Engineer: A tyrosine on one strand of Pseudomonas TonB sits at the centre of the site this antibody Fv addresses.

The target sequence is: MLAHLQKYKKYPPGAQRSGKEGMNRLRFVVDGEGNVLSYELEGRSGNADLDRATLEMIRKAQPLPKPPADLLKNGSVELVAPFVYNIDKRRR

The starting Fv is: VH: EVQLVESGGGLVQPGGSLRLSCAASGFDSDDNNYHWVRQAPGKGLEWVAYIDAFLGNKYYADSVKGRFTISADTSKNTAYLQMNSLRAEDTAVYYCARLLRNLKRQRRGKKRESYWGQGTLVTVSS VL: DIQMTQSPSSLSASVGDRVTITCRASQSISSFLAWYQQKPGKAPKLLIYSASSLASGVPSRFSGSRSGTDFTLTISSLQPEDFATYYCQQYNSYPYTFGQGTKVEIK

Predicted complex (target, then binder):
């Protein structure tokens, strides 16, 4: 699941050029077919472009990988994932 | 303020078509869902359709599949219900709504609430 | 599809009575069950979400409970403004579904 989502995560160019960093958390519900039933930003990053980037990521990542049947509870599973947007300065 | 306003109801003959609109205002940018719920005169509530305007996911009640199409225009904060092949049993007040989501926890400070318009009457009669 | 069976379909009661309305889901819906109140000519109003949580602004005489797939709305002491039709609604999965409704009338 997370590896699949990472393929669609994009650092917004304007936020990157401006040095904007942050973390948000996405809560989402997925059914046994990989459909996103519900979603909400549980924790906002403080930057609207970074928050939009996470929402765009899950939109573009559809269809999601089917959850294993043993993780489904009443036909779905609720997940919370953090998405970190940083410019790694430790290699400078 | 949060607001939903339906429009487009009216009188139509069986087999005809009608398009309902639902204009939304005052909602958070990550709250993009629309439901249509109808109520025939003197009858109970019937859920009709759903769209997430951002993701594009759609679901329908079996009673309307193949005849009704839900769509949305995010630039106008508006959802639409295209109703084709109308039948007498489609006569109802049609509500646009933001219903509860299947989430066990909710972002701190966000209210668990449903939002409903005032409804628009659709009458299917000869 | 998840069928919601609500009972009774109507009841007559007096101000001050304790009123109990039940709703049964045809399969597990976890606690994703809402109760609505509707008065004639008005849109429904949310009373209870998550089976037992009181919605904002709803008087504490309203309460909800769950036992498995059986759900109960209770009005502990009926008030004149509580004469209305009540609906349960599952929001576990699509299609969302409502119970048939319970009309609470003046005795």
């Amino acid at each position: 699941m997370l590896a699949h989502l990472q393929k669609y995560k994009k650092y917004p160019p304007g936020a990157q050029r401006s040095g904007k960093e942050g973390m948000n958390r996405l809560r989402f519900v997925v059914d046994g077919e990989g459909n996103v039933l519900s979603y909400e930003l549980e924790g906002r990053s403080g930057n609207a472009d970074l928050d939009r980037a996470t929402l765009e990521m899950i939109r573009k990542a559809q269809p999601l990988p089917k959850p294993p049947a043993d993780l489904l509870k009443n036909g779905s599973v609720e997940l919370v994932a953090p998405f970190v947007y940083n410019i790694d300065k430790r290699r400078r | 303020e949060v607001q939903l306003v339906e429009s487009g109801g009216g009188l139509v003959q069986p087999g005809g078509s009608l398009r309902l609109s639902c204009a939304a205002s005052g909602f958070d940018s990550d709250d993009n869902n629309y439901h249509w719920v109808r109520q025939a005169p003197g009858k109970g509530l019937e859920w009709v359709a759903y769209i997430d305007a951002f993701l594009g996911n759609k679901y329908y009640a079996d009673s309307v599949k193949g005849r009704f199409t839900i769509s949305a225009d995010t630039s106008k904060n508006t959802a639409y219900l295209q109703m084709n092949s109308l039948r007498a049993e489609d006569t109802a007040v049609y509500y646009c709504a933001r219903l509860l989501r299947n989430l066990k926890r909710q972002r701190r400070g966000k209210k668990r609430e449903s939002y409903w318009g005032q409804g628009t009457l659709v009458t299917v009669s000869s | 599809d998840i069928q919601m069976t609500q009972s009774p379909s109507s009841l007559s009661a007096s101000v001050g009575d304790r009123v109990t309305i039940t709703c049964r889901a045809s399969q597990s819906i976890s606690s994703f069950l809402a109760w609505y109140q509707q008065k004639p000519g008005k849109a429904p109003k949310l009373l209870i979400y998550s089976a037992s949580s009181l919605a904002s602004g709803v008087p504490s005489r309203f309460s909800g409970s769950r036992s498995g797939t059986d759900f109960t709305l209770t009005i502990s002491s009926l008030q004149p403004e509580d004469f209305a039709t009540y609906y349960c609604q599952q929001y576990n999965s699509y299609p969302y579904t409502f119970g048939q409704g319970t009309k609470v009338e003046i005795k």

Analyst: That is target Y39, which HC N32, HC D52 and HC L55 all contact. Every structure and binding effect here is computed, and none is measured. HC and LC mark the binder's heavy and light chains, each numbered sequentially. Each trial starts from the parent, the best design so far.

Engineer: What does HC S29I do in CDR-H1?

Analyst: The serine only grazes target R44. With isoleucine, predicted affinity is much higher, and this becomes the parent. The new side chain rests against target L41, D51 and L55, probably covering a partly nonpolar patch that serine cannot fill.

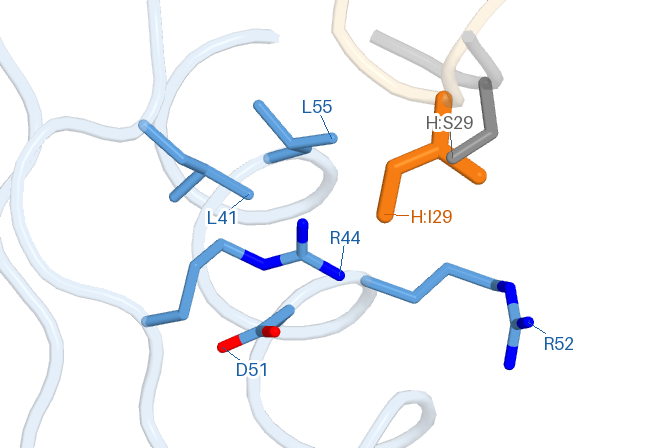
HC S29I near target L41, R44, D51 and L55, with the old side chain gray, the new one orange and target residues blue. In every panel, a dashed line is a polar contact in that particular model; a bond that most other predictions lack is treated as absent in the text.

Engineer: And HC R101K, in CDR-H3?

Analyst: The arginine touches target S38, hydrogen-bonds to the Y39 backbone and forms a salt bridge with E40. Lysine is predicted to bind more tightly and is carried forward. It loses the salt bridge but keeps the rest, while HC L103 shifts from target S38 to V29 and HC R107 regains contact with target E40. The gain may come from the loop resettling.

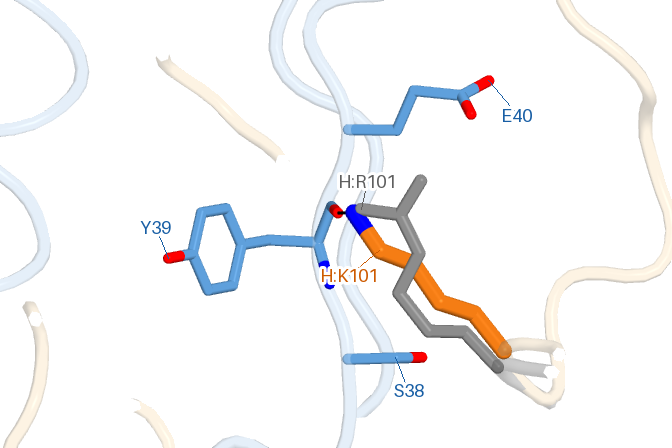
HC R101K beside target S38, Y39 and E40.

Engineer: What about HC I29K?

Analyst: In this parent, the isoleucine lies against target R52 and L55. The variant is expected to be a much weaker binder. Lysine finds no lasting partner, and neighbouring HC D30 loses contacts with target Y39, E40 and L41. A positive charge probably suits neither the leucine nor the arginine on that helix.

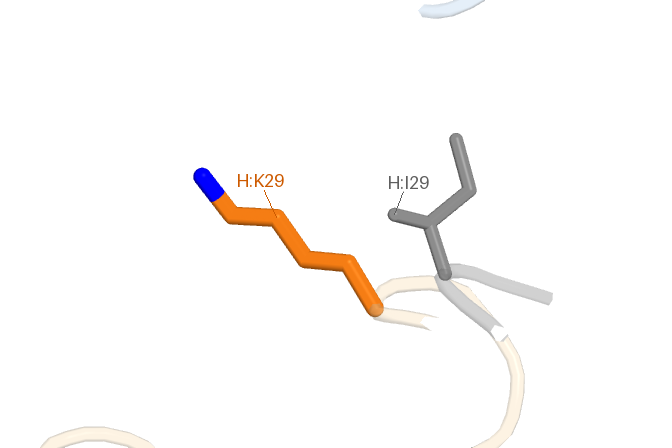
HC I29K, with the parent laid onto the new pose and no target residue near enough to draw.

Engineer: How does HC R107Y fare in CDR-H3?

Analyst: The arginine hydrogen-bonds with target E40 and the L41 backbone, touches E42 and sits near the like-charged R44. Predicted affinity is about the same, so the parent stays. Tyrosine touches target E42 and bonds to the G43 backbone, perhaps an even trade.

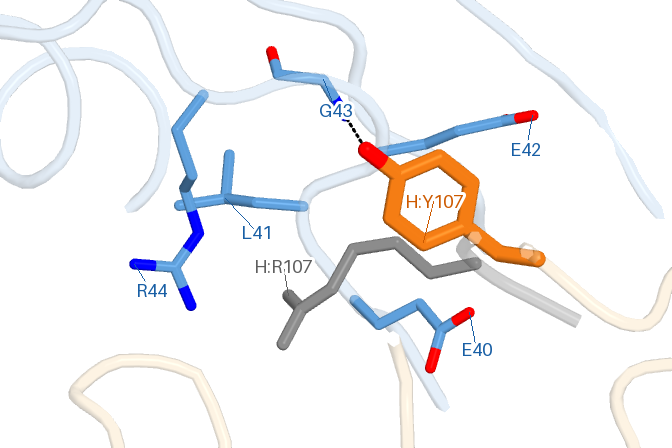
HC R107Y along target E40 through R44.

Engineer: And HC R105A, in the same loop?

Analyst: This arginine leans on target R27 despite their shared charge. The mutation is predicted to be harmless, but brings no gain and is not kept. Alanine makes no stable contact, so lost packing may offset relief from repulsion.

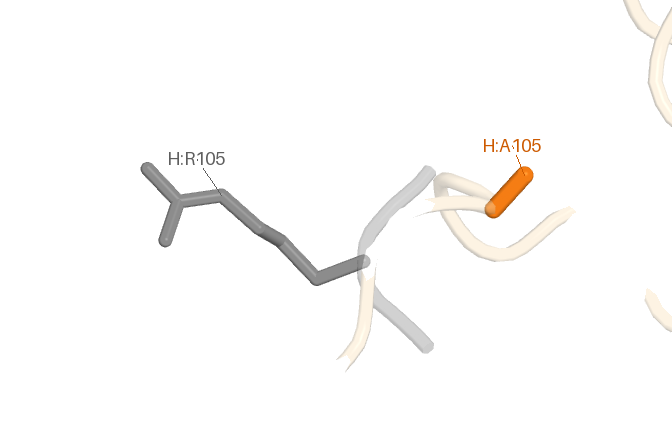
HC R105A, with the parent laid onto the new pose and no target residue within drawing range.

Engineer: Back in CDR-H1, what happens with HC D30Y?

Analyst: The aspartate pairs with target R44, hydrogen-bonds to the L41 backbone and touches Y39, E40 and L55. Tyrosine is predicted to diminish binding sharply. It contacts target L41, R44 and L55 and bonds to D51, but the salt bridge and backbone bond are gone, as is the bond from HC N32 to target Y39. Bulk apparently cannot replace that polar network.

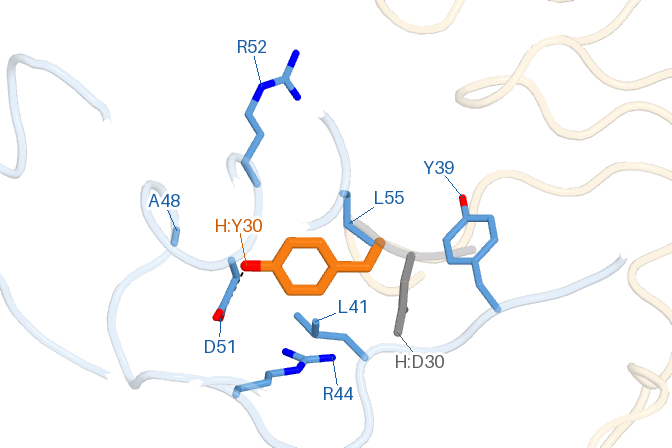
HC D30Y among target Y39, L41, R44, D51 and L55.

Engineer: What does HC Y50R do in CDR-H2?

Analyst: The tyrosine just brushes target L37. Predicted binding is essentially unchanged, and the parent stands. Arginine bonds to the target L37 backbone, but HC R107 lets go of target E40 and L41, which may cancel the benefit.

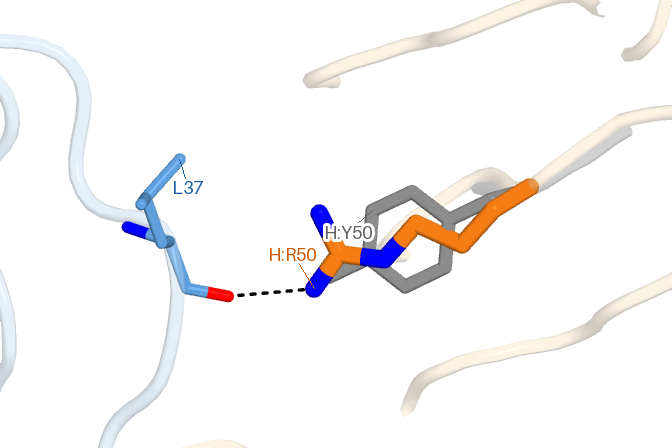
HC Y50R next to target L37.

Engineer: Suppose the original serine returns, with HC I29S?

Analyst: That removes the isoleucine lying on target R52 and L55. Predicted affinity is lower, so isoleucine stays. Serine hardly reaches target L55, supporting the idea that this spot favors nonpolar bulk.

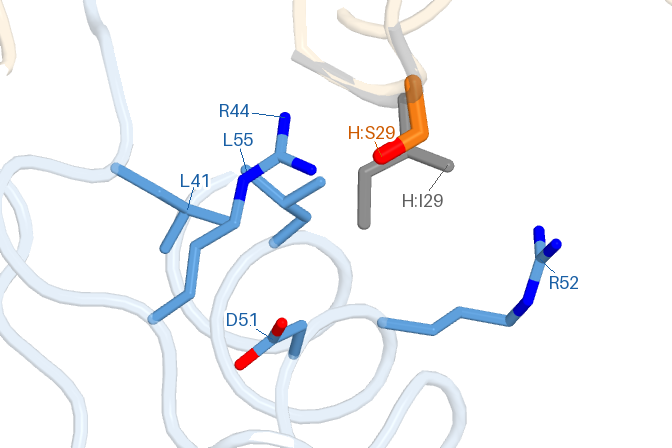
HC I29S near target L41, D51, R52 and L55.

Engineer: What about HC L55N, in CDR-H2?

Analyst: The leucine nestles among target V36, Y39, R59 and Q62, and its backbone bonds to that glutamine. The variant is predicted to bind far more weakly. Asparagine retains only the contact with target R59, probably because it is too polar for this pocket despite its similar size.

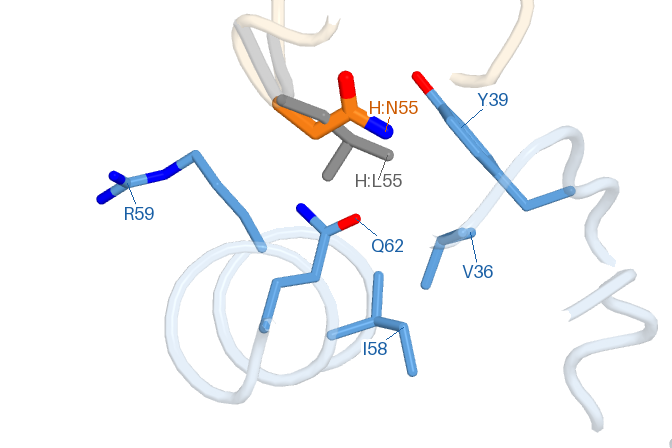
HC L55N among target V36, Y39, R59 and Q62.

Engineer: And HC R107K?

Analyst: The parent's arginine runs along target E40, L41 and E42, close to R44. The mutation is predicted to be neutral and is not adopted. Lysine still touches target E40 and bonds to the L41 backbone, which seems to be an adequate substitute.

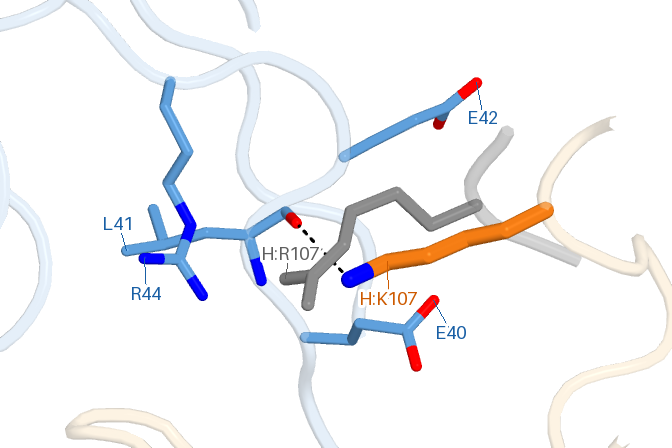
HC R107K beside target E40, L41, E42 and R44.

Engineer: How does HC L55E turn out?

Analyst: It replaces the leucine that contacts target V36, Y39, R59 and Q62. Predicted affinity is far lower. No reliable pose emerges, so the new contacts are unknown. Burying a charge is plausibly costly here, even with target R59 nearby.

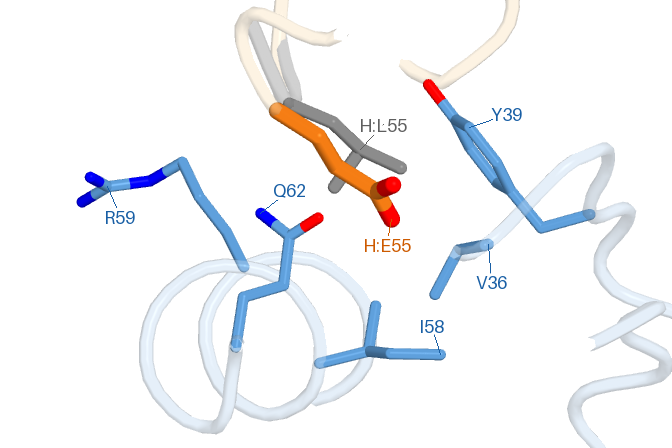
HC L55E laid onto the parent's pose, with target V36, Y39, R59 and Q62.

Engineer: What about HC D52P, also in CDR-H2?

Analyst: The aspartate sits against target Y39 and hydrogen-bonds to it. Proline is predicted to be very harmful. This complex is also too uncertain to describe, but proline's side chain cannot make that bond and may distort the loop.

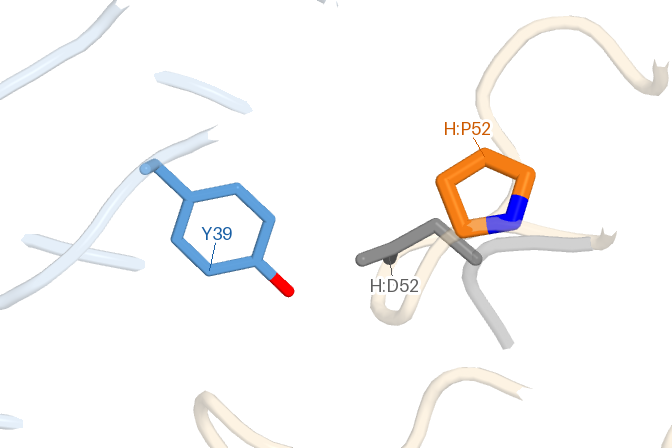
HC D52P laid onto the parent's pose, with target Y39.

Engineer: And nearby HC F54I?

Analyst: The ring lies on the target helix at L55, E56 and R59. The variant is expected to bind about as well, and the parent is retained. Isoleucine only skims target Y39, L55 and R59. New packing by HC D30 on target L41 and HC L55 on target I58 may compensate.

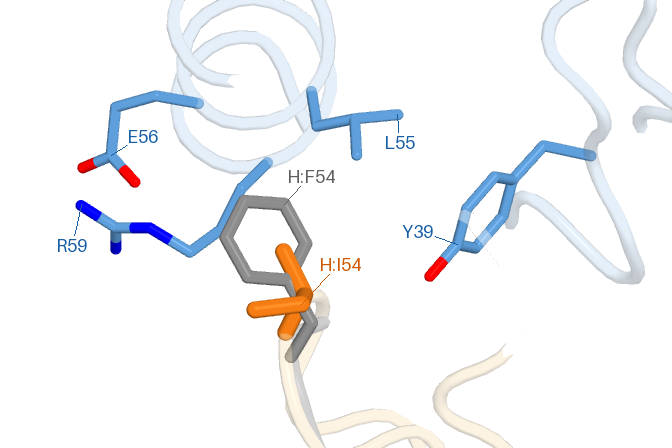
HC F54I near target Y39, L55, E56 and R59.

Engineer: What happens in the trial of HC D30H + HC D52G + HC R107S?

Analyst: In the parent, HC D30 bonds to target L41 and R44, HC D52 to target Y39, and HC R107 to target E40 and L41. The combination is expected to be a much weaker binder. The pose shifts: histidine touches target R44, D51 and L55, glycine scarcely meets Y39, and serine bonds to E40. HC N32 also loses its bond to target Y39. Removing the aspartates is the likely cause, given the earlier trials, but these mutations are not separated.

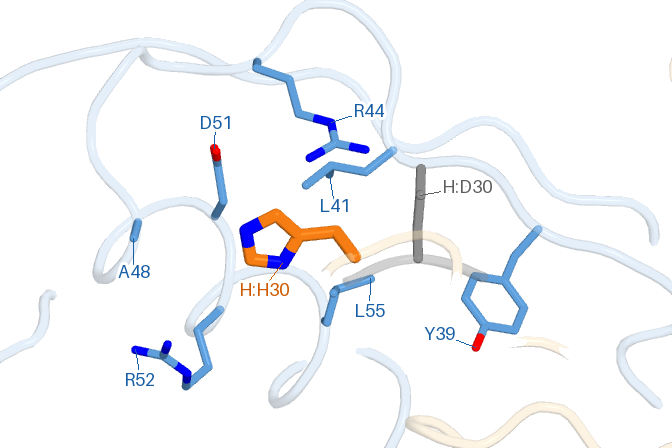
HC D30H among target Y39, L41, R44, D51 and L55.

Engineer: And HC L103F + HC R105K + LC Y96L?

Analyst: In CDR-H3, HC L103 touches target R27, V29, E40 and E78, and HC R105 leans on target R27. LC Y96, in CDR-L3, has no persistent target contact. Together the mutations are predicted to boost binding, and all are kept. Phenylalanine retains the leucine's partners and adds target F28, S38 and Y39. The lysine's backbone bonds to target R27, while LC L96 makes no steady contact. HC N102 gains a backbone bond to target S38, though HC R107 loses its hydrogen bonds with target E40 and L41. The ring's wider coverage of the strands may explain the gain, but no single mutation can take the credit.

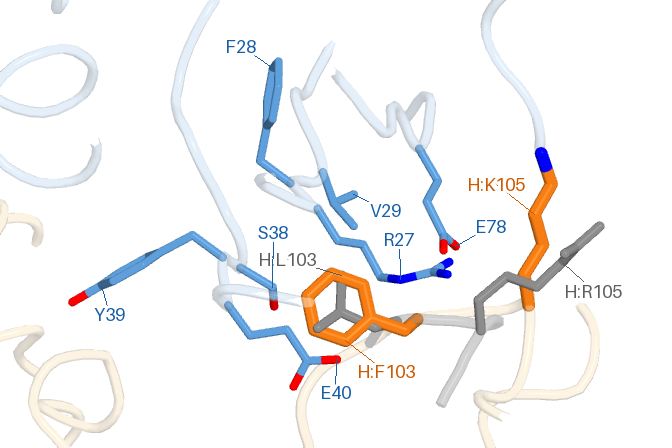
HC L103F + HC R105K against target R27, F28, V29, S38, Y39, E40 and E78.

Engineer: Which design comes out best overall?

Analyst: The one carrying HC S29I + HC R101K + HC L103F + HC R105K + LC Y96L. Its predicted affinity is much higher than the starting design's, and its interface is modelled with confidence.

Its sequence is: VH: EVQLVESGGGLVQPGGSLRLSCAASGFDIDDNNYHWVRQAPGKGLEWVAYIDAFLGNKYYADSVKGRFTISADTSKNTAYLQMNSLRAEDTAVYYCARLLKNFKKQRRGKKRESYWGQGTLVTVSS VL: DIQMTQSPSSLSASVGDRVTITCRASQSISSFLAWYQQKPGKAPKLLIYSASSLASGVPSRFSGSRSGTDFTLTISSLQPEDFATYYCQQYNSYPLTFGQGTKVEIK

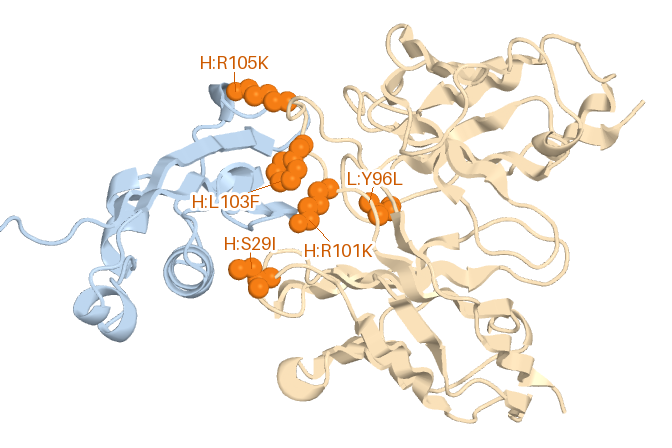
The final complex, with the target pale blue, the binder pale orange and side chains that differ from the start as orange spheres.

Engineer: So what does this target want from a binder?

Analyst: The predictions favor nonpolar side chains at HC I29, against target L41 and L55, and at HC L55, beside target V36 and Y39. They favor short acidic ones at HC D30, for target R44 and the L41 backbone, and at HC D52, for target Y39. Along the strands they prefer HC K101 to arginine, and possibly an aromatic ring at HC F103, though that evidence comes from a combination.

HC positions 50, 54, 105 and 107 tolerate the single mutations tried, so gaining or losing a contact need not change predicted affinity. The changes to avoid are polar or charged residues at HC 29 and HC 55, a bulky ring at HC 30, and proline or perhaps glycine at HC 52.